User: The target is an iron chaperone from Lactobacillaceae: MKKNIEINNYINNLEEVSDQELAKHVRKIFFDNLPDDCEEKISYQMPGYYLNGPVIYFAIAAKHVGIYPTPAGVEAAVDQGLLDGYKYSKGAIQIPKNDPQFDSLIVKIIKLRVAQKIEE

The starting binder is a nanobody: EVQLVESGGGLVQTGDSLRLSCAASGSTISKNSAAWFRQAPGKQRELVARVLSSGAAFYADFAKVRFTISRDTAKQTVYLQMSSLRPEDTAVYYCAVFKGATDYWGQGTQVTVSS

Predicted starting complex, target first:
């Protein structure tokens, strides 16, 4: 997957250095788990990932990372019981920055969403 | 499979220092992020510090001044240097390594800080 300088700018504009490092970490998780032909670009003022349409987005908030796998992705994660104890809405999942399962939950959500895109 | 071996816990007095160690099998530490969590009796497990695969560190607010996370990729070991220990630091400290969709946890090492 080709790195897009627009996401570099998003990261560099985060106020806290710790948030910049966390965003780089989440971006690496996305690179390691998304198909190589995904496109990385800014959409809705946040990092977005596309493969013949939207796959997933992330954004850094004050106390959590927002993961936006589309409504279909949230529904699948709920159906698999992945979101028990997490705050979520129709198209958004909140993962606290201090969550004990931070990395693995993000990876599982990505894999669910990629599987959906492949089946389309 | 990742195996994690924690060491360095014990009974200490207020103001003391301790260094916790977490040795990981294989080349796990050089490729993955790792963390220390702690859990006091009756409380939820909480992040102490995290080291990303890049080597950058991330700390909980209570740990920013007194604790340092580091790693030795040659020894595949993650360290937590704890200074100026207080009774409220009394907890079981857990090492964790995050590899893909799988989280690996050590069995924990007890740190007890007497006043």
């Amino acid at each position: 997957m080709k790195k897009n300088i627009e996401i570099n700018n998003y990261i560099n504009n985060l106020e806290e250095v710790s948030d910049q490092e966390l965003a780089k970490h989440v971006r690496k998780i996305f690179f390691d788990n998304l198909p190589d032909d995904c496109e990385e670009k800014i959409s809705y003022q946040m990092p977005g990932y596309y493969l013949n349409g939207p796959v997933i987005y992330f954004a850094i908030a004050a106390k959590h990372v927002g993961i936006y796998p589309t409504p279909a992705g949230v529904e699948a994660a709920v159906d698999q019981g992945l979101l028990d104890g997490y705050k979520y809405s129709k198209g958004a999942i909140q993962i606290p920055k201090n969550d004990p399962q931070f990395d693995s939950l993000i990876v599982k959500i990505i894999k669910l969403r990629v599987a959906q895109k492949i089946e389309e | 499979e990742v195996q994690l071996v924690e060491s360095g816990g014990g009974l200490v007095q207020t103001g003391d220092s301790l260094r916790l160690s977490c040795a990981a099998s294989g080349s796990t530490i050089s490729k993955n992020s790792a963390a220390w969590f702690r859990q006091a009796p009756g409380k939820q497990r909480e992040l102490v510090a995290r080291v990303l695969s890049s080597g950058a560190a991330f700390y909980a607010d209570f740990a920013k001044v007194r604790f340092t996370i580091s790693r030795d990729t040659a020894k595949q070991t993650v360290y937590l240097q704890m200074s100026s220990l207080r009774p409220e630091d009394t907890a079981v400290y857990y090492c964790a390594v995050f590899k893909g969709a799988t989280d690996y946890w050590g069995q924990g090492t007890q740190v007890t800080v007497s006043s």

Where do they meet?

Advisor: All structures and binding outcomes here are computed predictions, not measurements. Numbering is sequential along each chain, with no antibody scheme.

The site spans the target's helix around Glu21 and His25, its Lys97 to Gln101 loop, and the following helix. The binder's Ser33, Arg50 and Phe98 surround target Asp103, offering a hydrogen bond, a salt bridge and packing, respectively. Framework residues rest against the loop.

User: Is binding worse or better with F98D?

Advisor: Much worse, by prediction. In CDR3, Phe98 lies against target Asp103, whereas the aspartate variant cannot be placed reliably. The edit probably removes useful packing and brings two negative charges together.

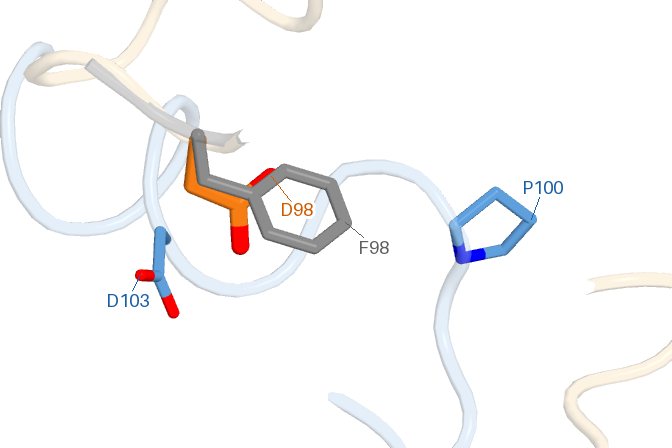
F98D overlaid on the parent's pose, with the old side chain gray, the new one orange, and target Pro100 and Asp103 blue. In every panel, a dashed line is a polar contact in that particular model; the text follows the consensus of the predictions, so the two can differ.

User: Would the D103T candidate outcompete the parent sequence?

Advisor: No, it is expected to lose. The binder's own Asp103, in CDR3, hydrogen-bonds to target Ser104, while threonine only grazes Ser104 and Gln101. Binder Arg50 gains contact with target Phe102, but binder Trp105 leaves target Pro100. Either loss may contribute.

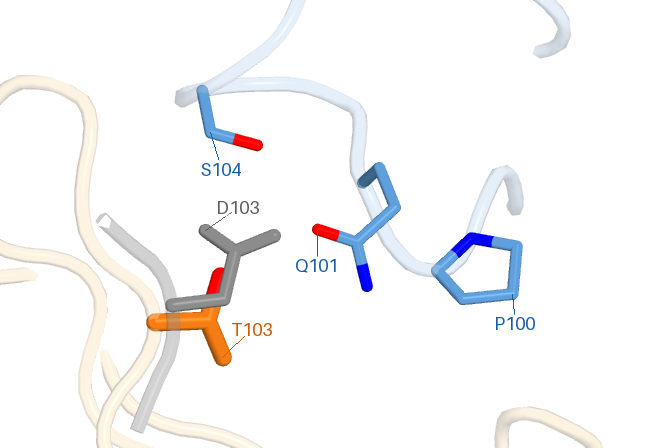
D103T beside target Pro100, Gln101 and Ser104.

User: Does K31G+S53W+F58Y compromise binding?

Advisor: No, it is a predicted improvement and becomes the parent sequence. In CDR2, Ser53 hardly reaches target Lys28, but tryptophan lies against both Lys28 and His25. Binder Tyr58 settles on target Lys97, which phenylalanine only brushes. CDR1 position 31 makes no lasting contact either way. Aromatic packing against lysine's long carbon chain may help, though no edit can be credited separately.

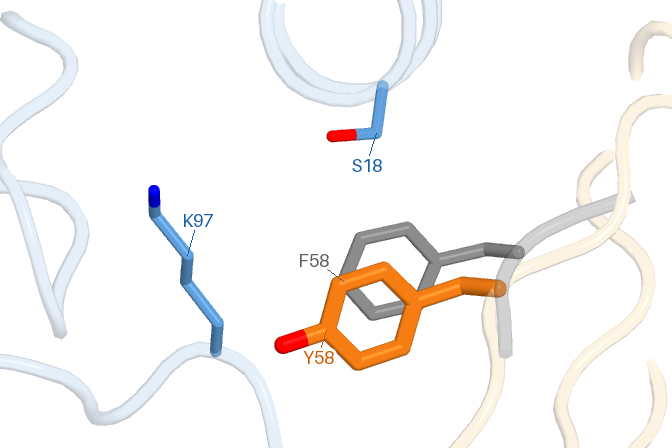
F58Y with target Ser18 and Lys97.

User: Estimate whether S54A+Y58F+D103H improves, impairs or maintains binding.

Advisor: It is predicted to impair binding severely. In CDR2, Ala54 sits more firmly on target Glu21, and Phe58 adds target Ser18, Leu22 and Asn98 to its Lys97 contact. However, binder His103 loses the hydrogen bond to target Ser104, and binder Arg50, Phe98 and Trp105 let go of target Asp99, Asp103 and Pro100, respectively. The extra CDR2 packing apparently cannot offset these losses.

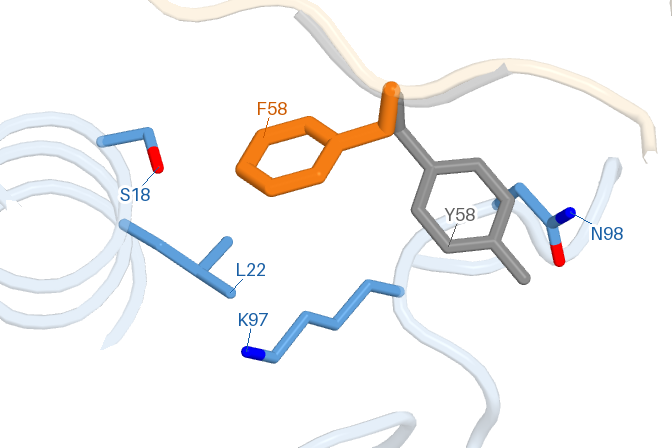
Y58F with target Ser18, Leu22, Lys97 and Asn98, the parent overlaid on the new pose.

User: Does T102D strengthen or weaken the complex?

Advisor: It strengthens the modelled complex and joins the parent sequence. Threonine and aspartate at this CDR3 position both just skim target Ser104, so the contacts do not explain the gain.

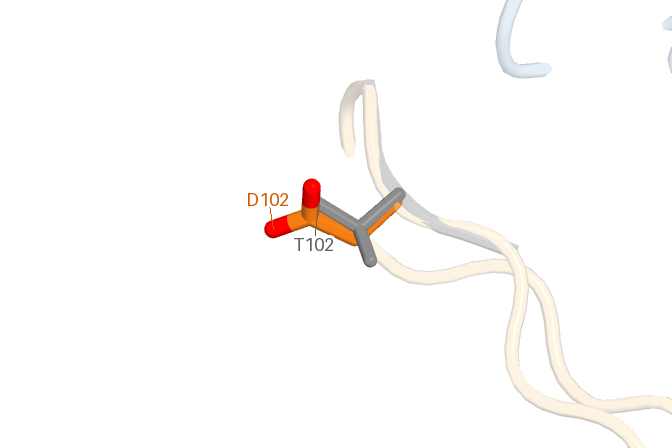
T102D, with no target residue close enough to draw.

User: Is binding worse or better with S33Q+L52M+F98Y?

Advisor: Predicted binding is far worse. In CDR1, Gln33 keeps the hydrogen bond to target Asp103 and adds packing there and on His25. In CDR2, Met52 adds target Leu22 to Glu21 and His25. Binder Tyr98 stays on target Asp103 and hydrogen-bonds to the backbone of target Pro100. The added contacts do not explain the decline, though crowding is possible.

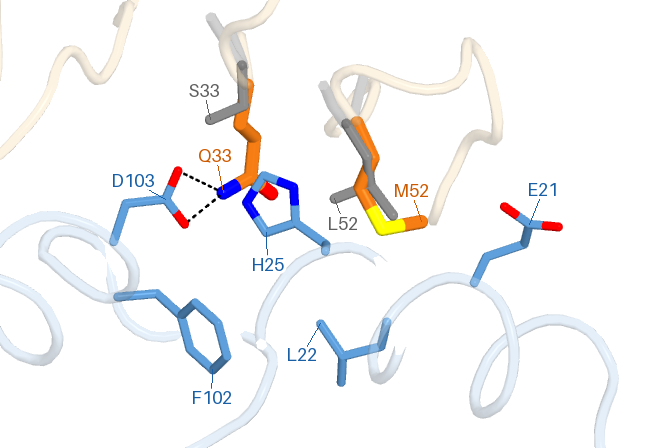
L52M and S33Q among target Glu21, Leu22, His25, Phe102 and Asp103.

User: Would S33W+R50D+L52Y outcompete the parent sequence?

Advisor: No, it is expected to lose badly, with no dependable binding arrangement. In the parent sequence, CDR2's Arg50 hydrogen-bonds to the backbone of target Lys97 and Asp99 and leans on Phe102. Aspartate cannot donate those bonds and would face an acidic patch. Large rings replacing binder Ser33 and Leu52 may also crowd target Asp103 and His25.

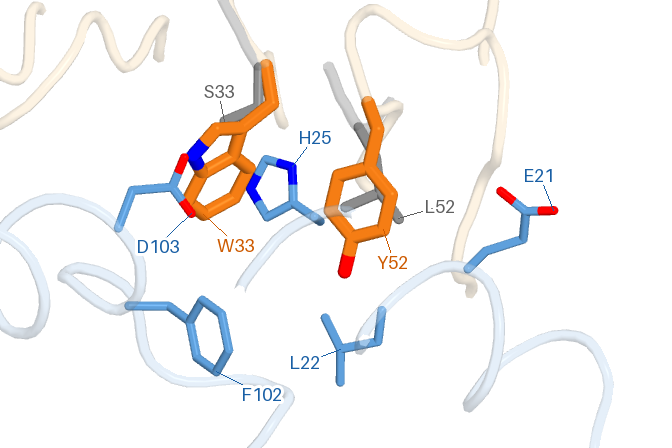
L52Y and S33W overlaid on the parent's pose, near target Glu21, His25 and Asp103.

User: Does A56V compromise binding?

Advisor: Yes, predicted binding drops sharply. Ala56 in CDR2 rests on target Glu21, while the valine candidate has no trustworthy placement. The branched side chain may fit poorly in this particular parent sequence, but the contacts do not establish why.

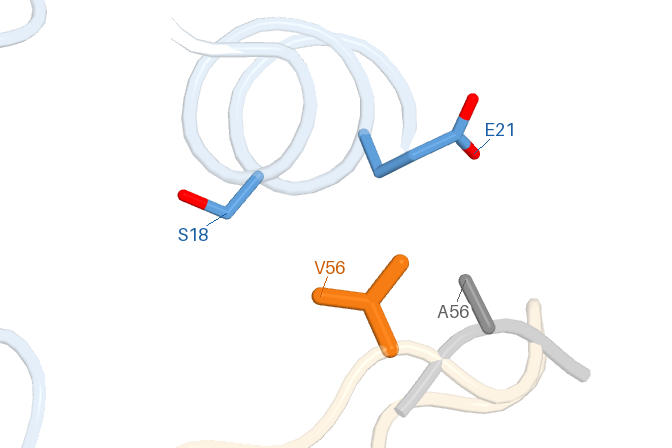
A56V beside target Ser18 and Glu21.

User: Is N32Y likely to improve, impair or maintain binding?

Advisor: It impairs computed binding. Neither side chain at this CDR1 position holds a contact with the target, but binder Arg50 loses its hydrogen bond to the backbone of target Lys97, suggesting an indirect effect.

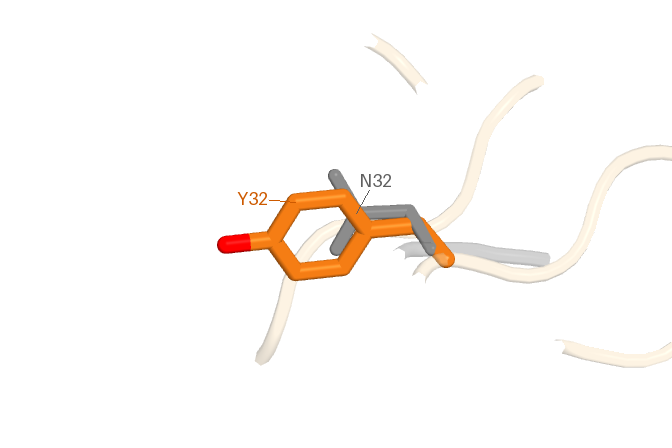
N32Y, with no target residue within drawing range.

User: Does R50K+S54Y+D103R strengthen or weaken the complex?

Advisor: It greatly weakens the predicted complex, leaving no reliable arrangement. Lysine keeps binder Arg50's charge but lacks the forked group suited to bonding with the target's loop. Binder Tyr54 adds bulk where serine grazes target Glu21, and binder Arg103 reverses the charge beside target Ser104. Any of these could be responsible.

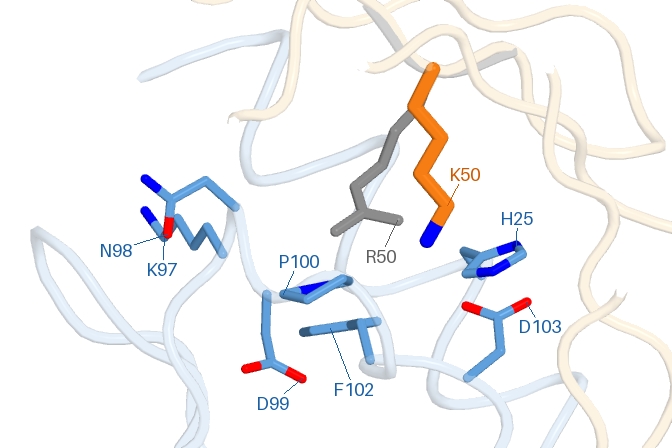
R50K overlaid on the parent's pose, with target residues including Lys97, Asp99, Phe102 and Asp103.

User: Is binding worse or better with A34M+A56V+D103I?

Advisor: Better, by prediction, and this becomes the parent sequence. Binder Val56 reaches target Ser18 as well as Glu21, binder Ile103 gives up the hydrogen bond to target Ser104, and CDR1's Met34, like alanine, has no lasting target contact.

The neighbours shift too. Binder Ser33 gains a hydrogen bond to target His25, and binder Arg50 trades its bond to target Asp99 for a salt bridge with target Asp103. Binder Leu47 moves from target Asn98 to Pro100, and binder Leu52 leaves target Glu21. Since A56V alone fares so poorly, its effect seems to depend on the accompanying edits.

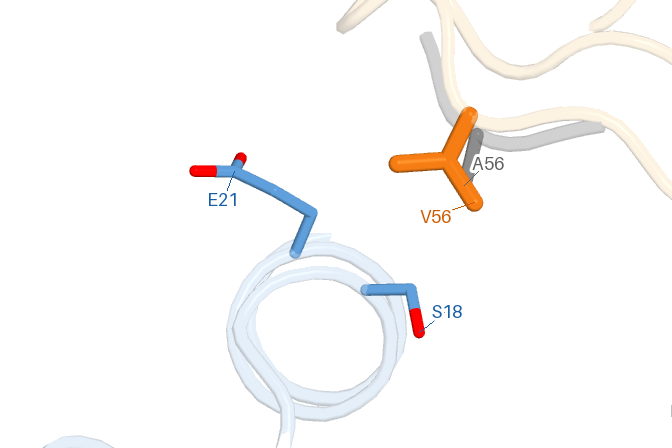
A56V with target Ser18 and Glu21, the earlier binder overlaid on the new pose.

User: Would G100L outcompete the parent sequence?

Advisor: No, it is predicted to fall far behind. In CDR3, Gly100 lightly touches target Asp103, Ser104 and Val107. Leucine adds only a glancing contact with target Asn33, while binder Ala101 loses target Lys108. The loop may need glycine's small size or backbone freedom.

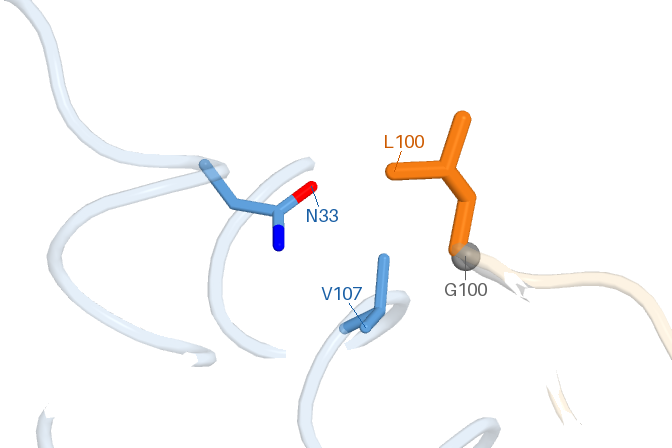
G100L near target Asn33 and Val107.

User: Does R50Q+S54H+D102L compromise binding?

Advisor: Yes, heavily in the prediction, which finds no convincing placement. Neutral glutamine cannot replace binder Arg50's salt bridge with target Asp103. Histidine enlarges binder position 54, where serine now rests on target Glu21, and leucine removes the previously favorable binder Asp102 near target Ser104. Each may contribute.

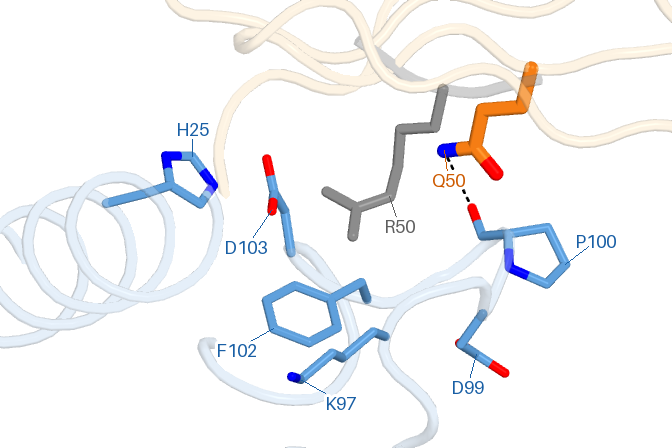
R50Q with target residues including Lys97, Phe102 and Asp103.

User: Estimate whether R50V+Y58Q+A101V improves, impairs or maintains binding.

Advisor: Expect a severe impairment, with no credible complex modelled. Valine cannot make binder Arg50's polar contacts, and Gln58 removes the ring lying against target Leu22, Lys97 and Asn98. In CDR3, Val101 adds bulk where alanine meets target Val107 and Lys108. Losing arginine is a plausible cause, but it is not isolated.

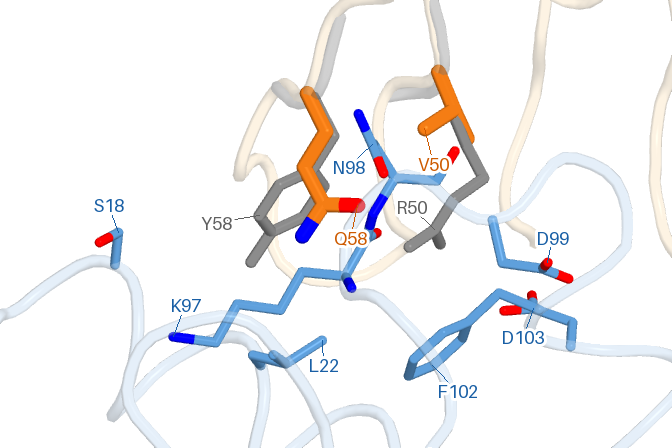
Y58Q and R50V overlaid on the parent's pose, near target Leu22, Lys97, Asn98 and Asp103.

User: Does L52W strengthen or weaken the complex?

Advisor: It weakens the modelled complex drastically. Binder Leu52 nestles against target Leu22 and His25, whereas the tryptophan candidate finds no secure position. The double ring is probably too large for that space beside the helix.

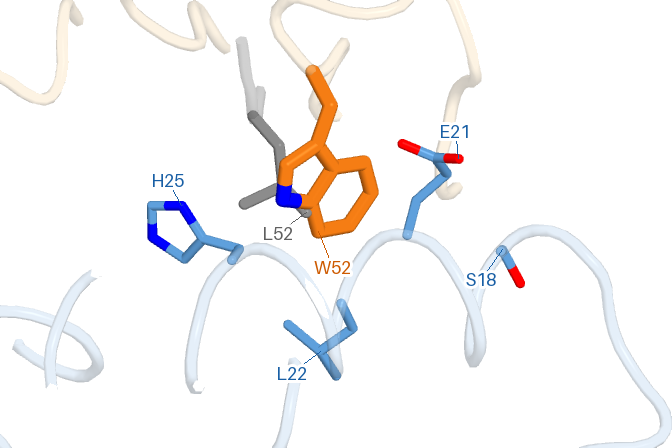
L52W with target Ser18, Glu21, Leu22 and His25.

User: Is binding worse or better with G100W?

Advisor: Much worse, as computed. Tryptophan rests on target Asp32, whereas glycine skims target Asp103, Ser104 and Val107. As with leucine, a bulky side chain here may distort CDR3 at a cost the new contact cannot repay.

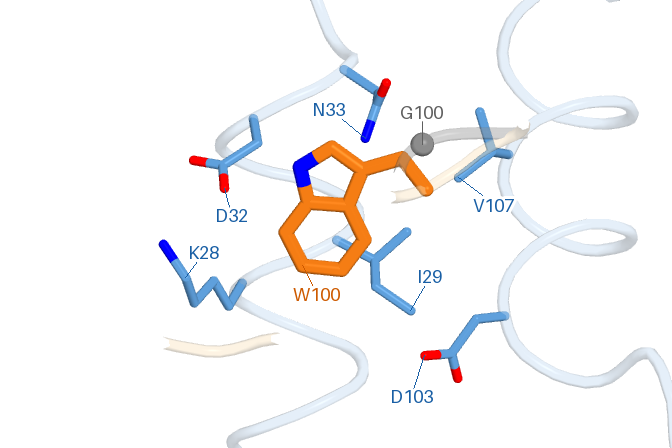
G100W with target residues including Asp32, Asp103 and Val107.

User: Which design comes out best overall?

Advisor: The one carrying K31G+A34M+S53W+A56V+F58Y+T102D+D103I, which has a confidently modelled interface and is predicted to bind far better than the start: EVQLVESGGGLVQTGDSLRLSCAASGSTISGNSMAWFRQAPGKQRELVARVLWSGVAYYADFAKVRFTISRDTAKQTVYLQMSSLRPEDTAVYYCAVFKGADIYWGQGTQVTVSS

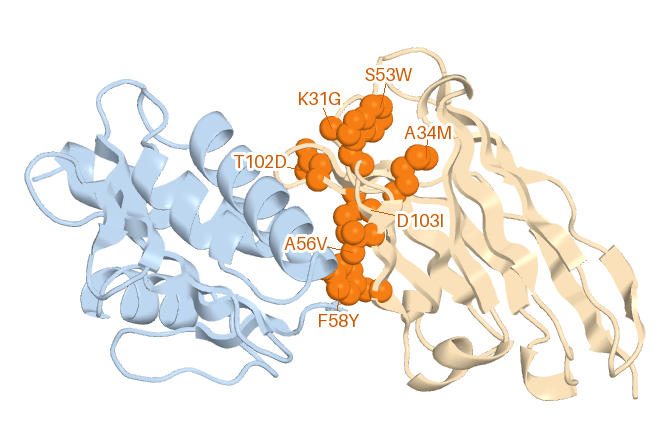
The whole final complex, with the target pale blue, the binder pale orange, and side chains that differ from the start as orange spheres.

User: What does this target want from a binder?

Advisor: The predictions favor a polar centre around target Asp103. Binder Arg50 supplies a salt bridge to it while engaging target Phe102 and the Lys97 backbone. The binder's small Ser33 hydrogen-bonds to target Asp103 and His25, and its Phe98 adds aromatic packing.

Around that centre, they favor closely fitted side chains. Binder Leu52, Ser54 and Val56 line the target helix from Ser18 to His25, although valine succeeds only alongside A34M+D103I. The binder's aromatic Tyr58 spans helix and loop, its Tyr59 backbone bonds to target Asn98, and its hydrophobic Phe37 and Leu47 cover target Pro100. In CDR3, small Ala101 meets target Val107 and Lys108, and aspartate is preferred over threonine at 102.

The predictions argue against an acid at binder position 98, tryptophan at 52, tyrosine at 32 and bulk in place of Gly100. Arg50 also looks worth keeping, since every candidate replacing it fares far worse, though each carries other edits too.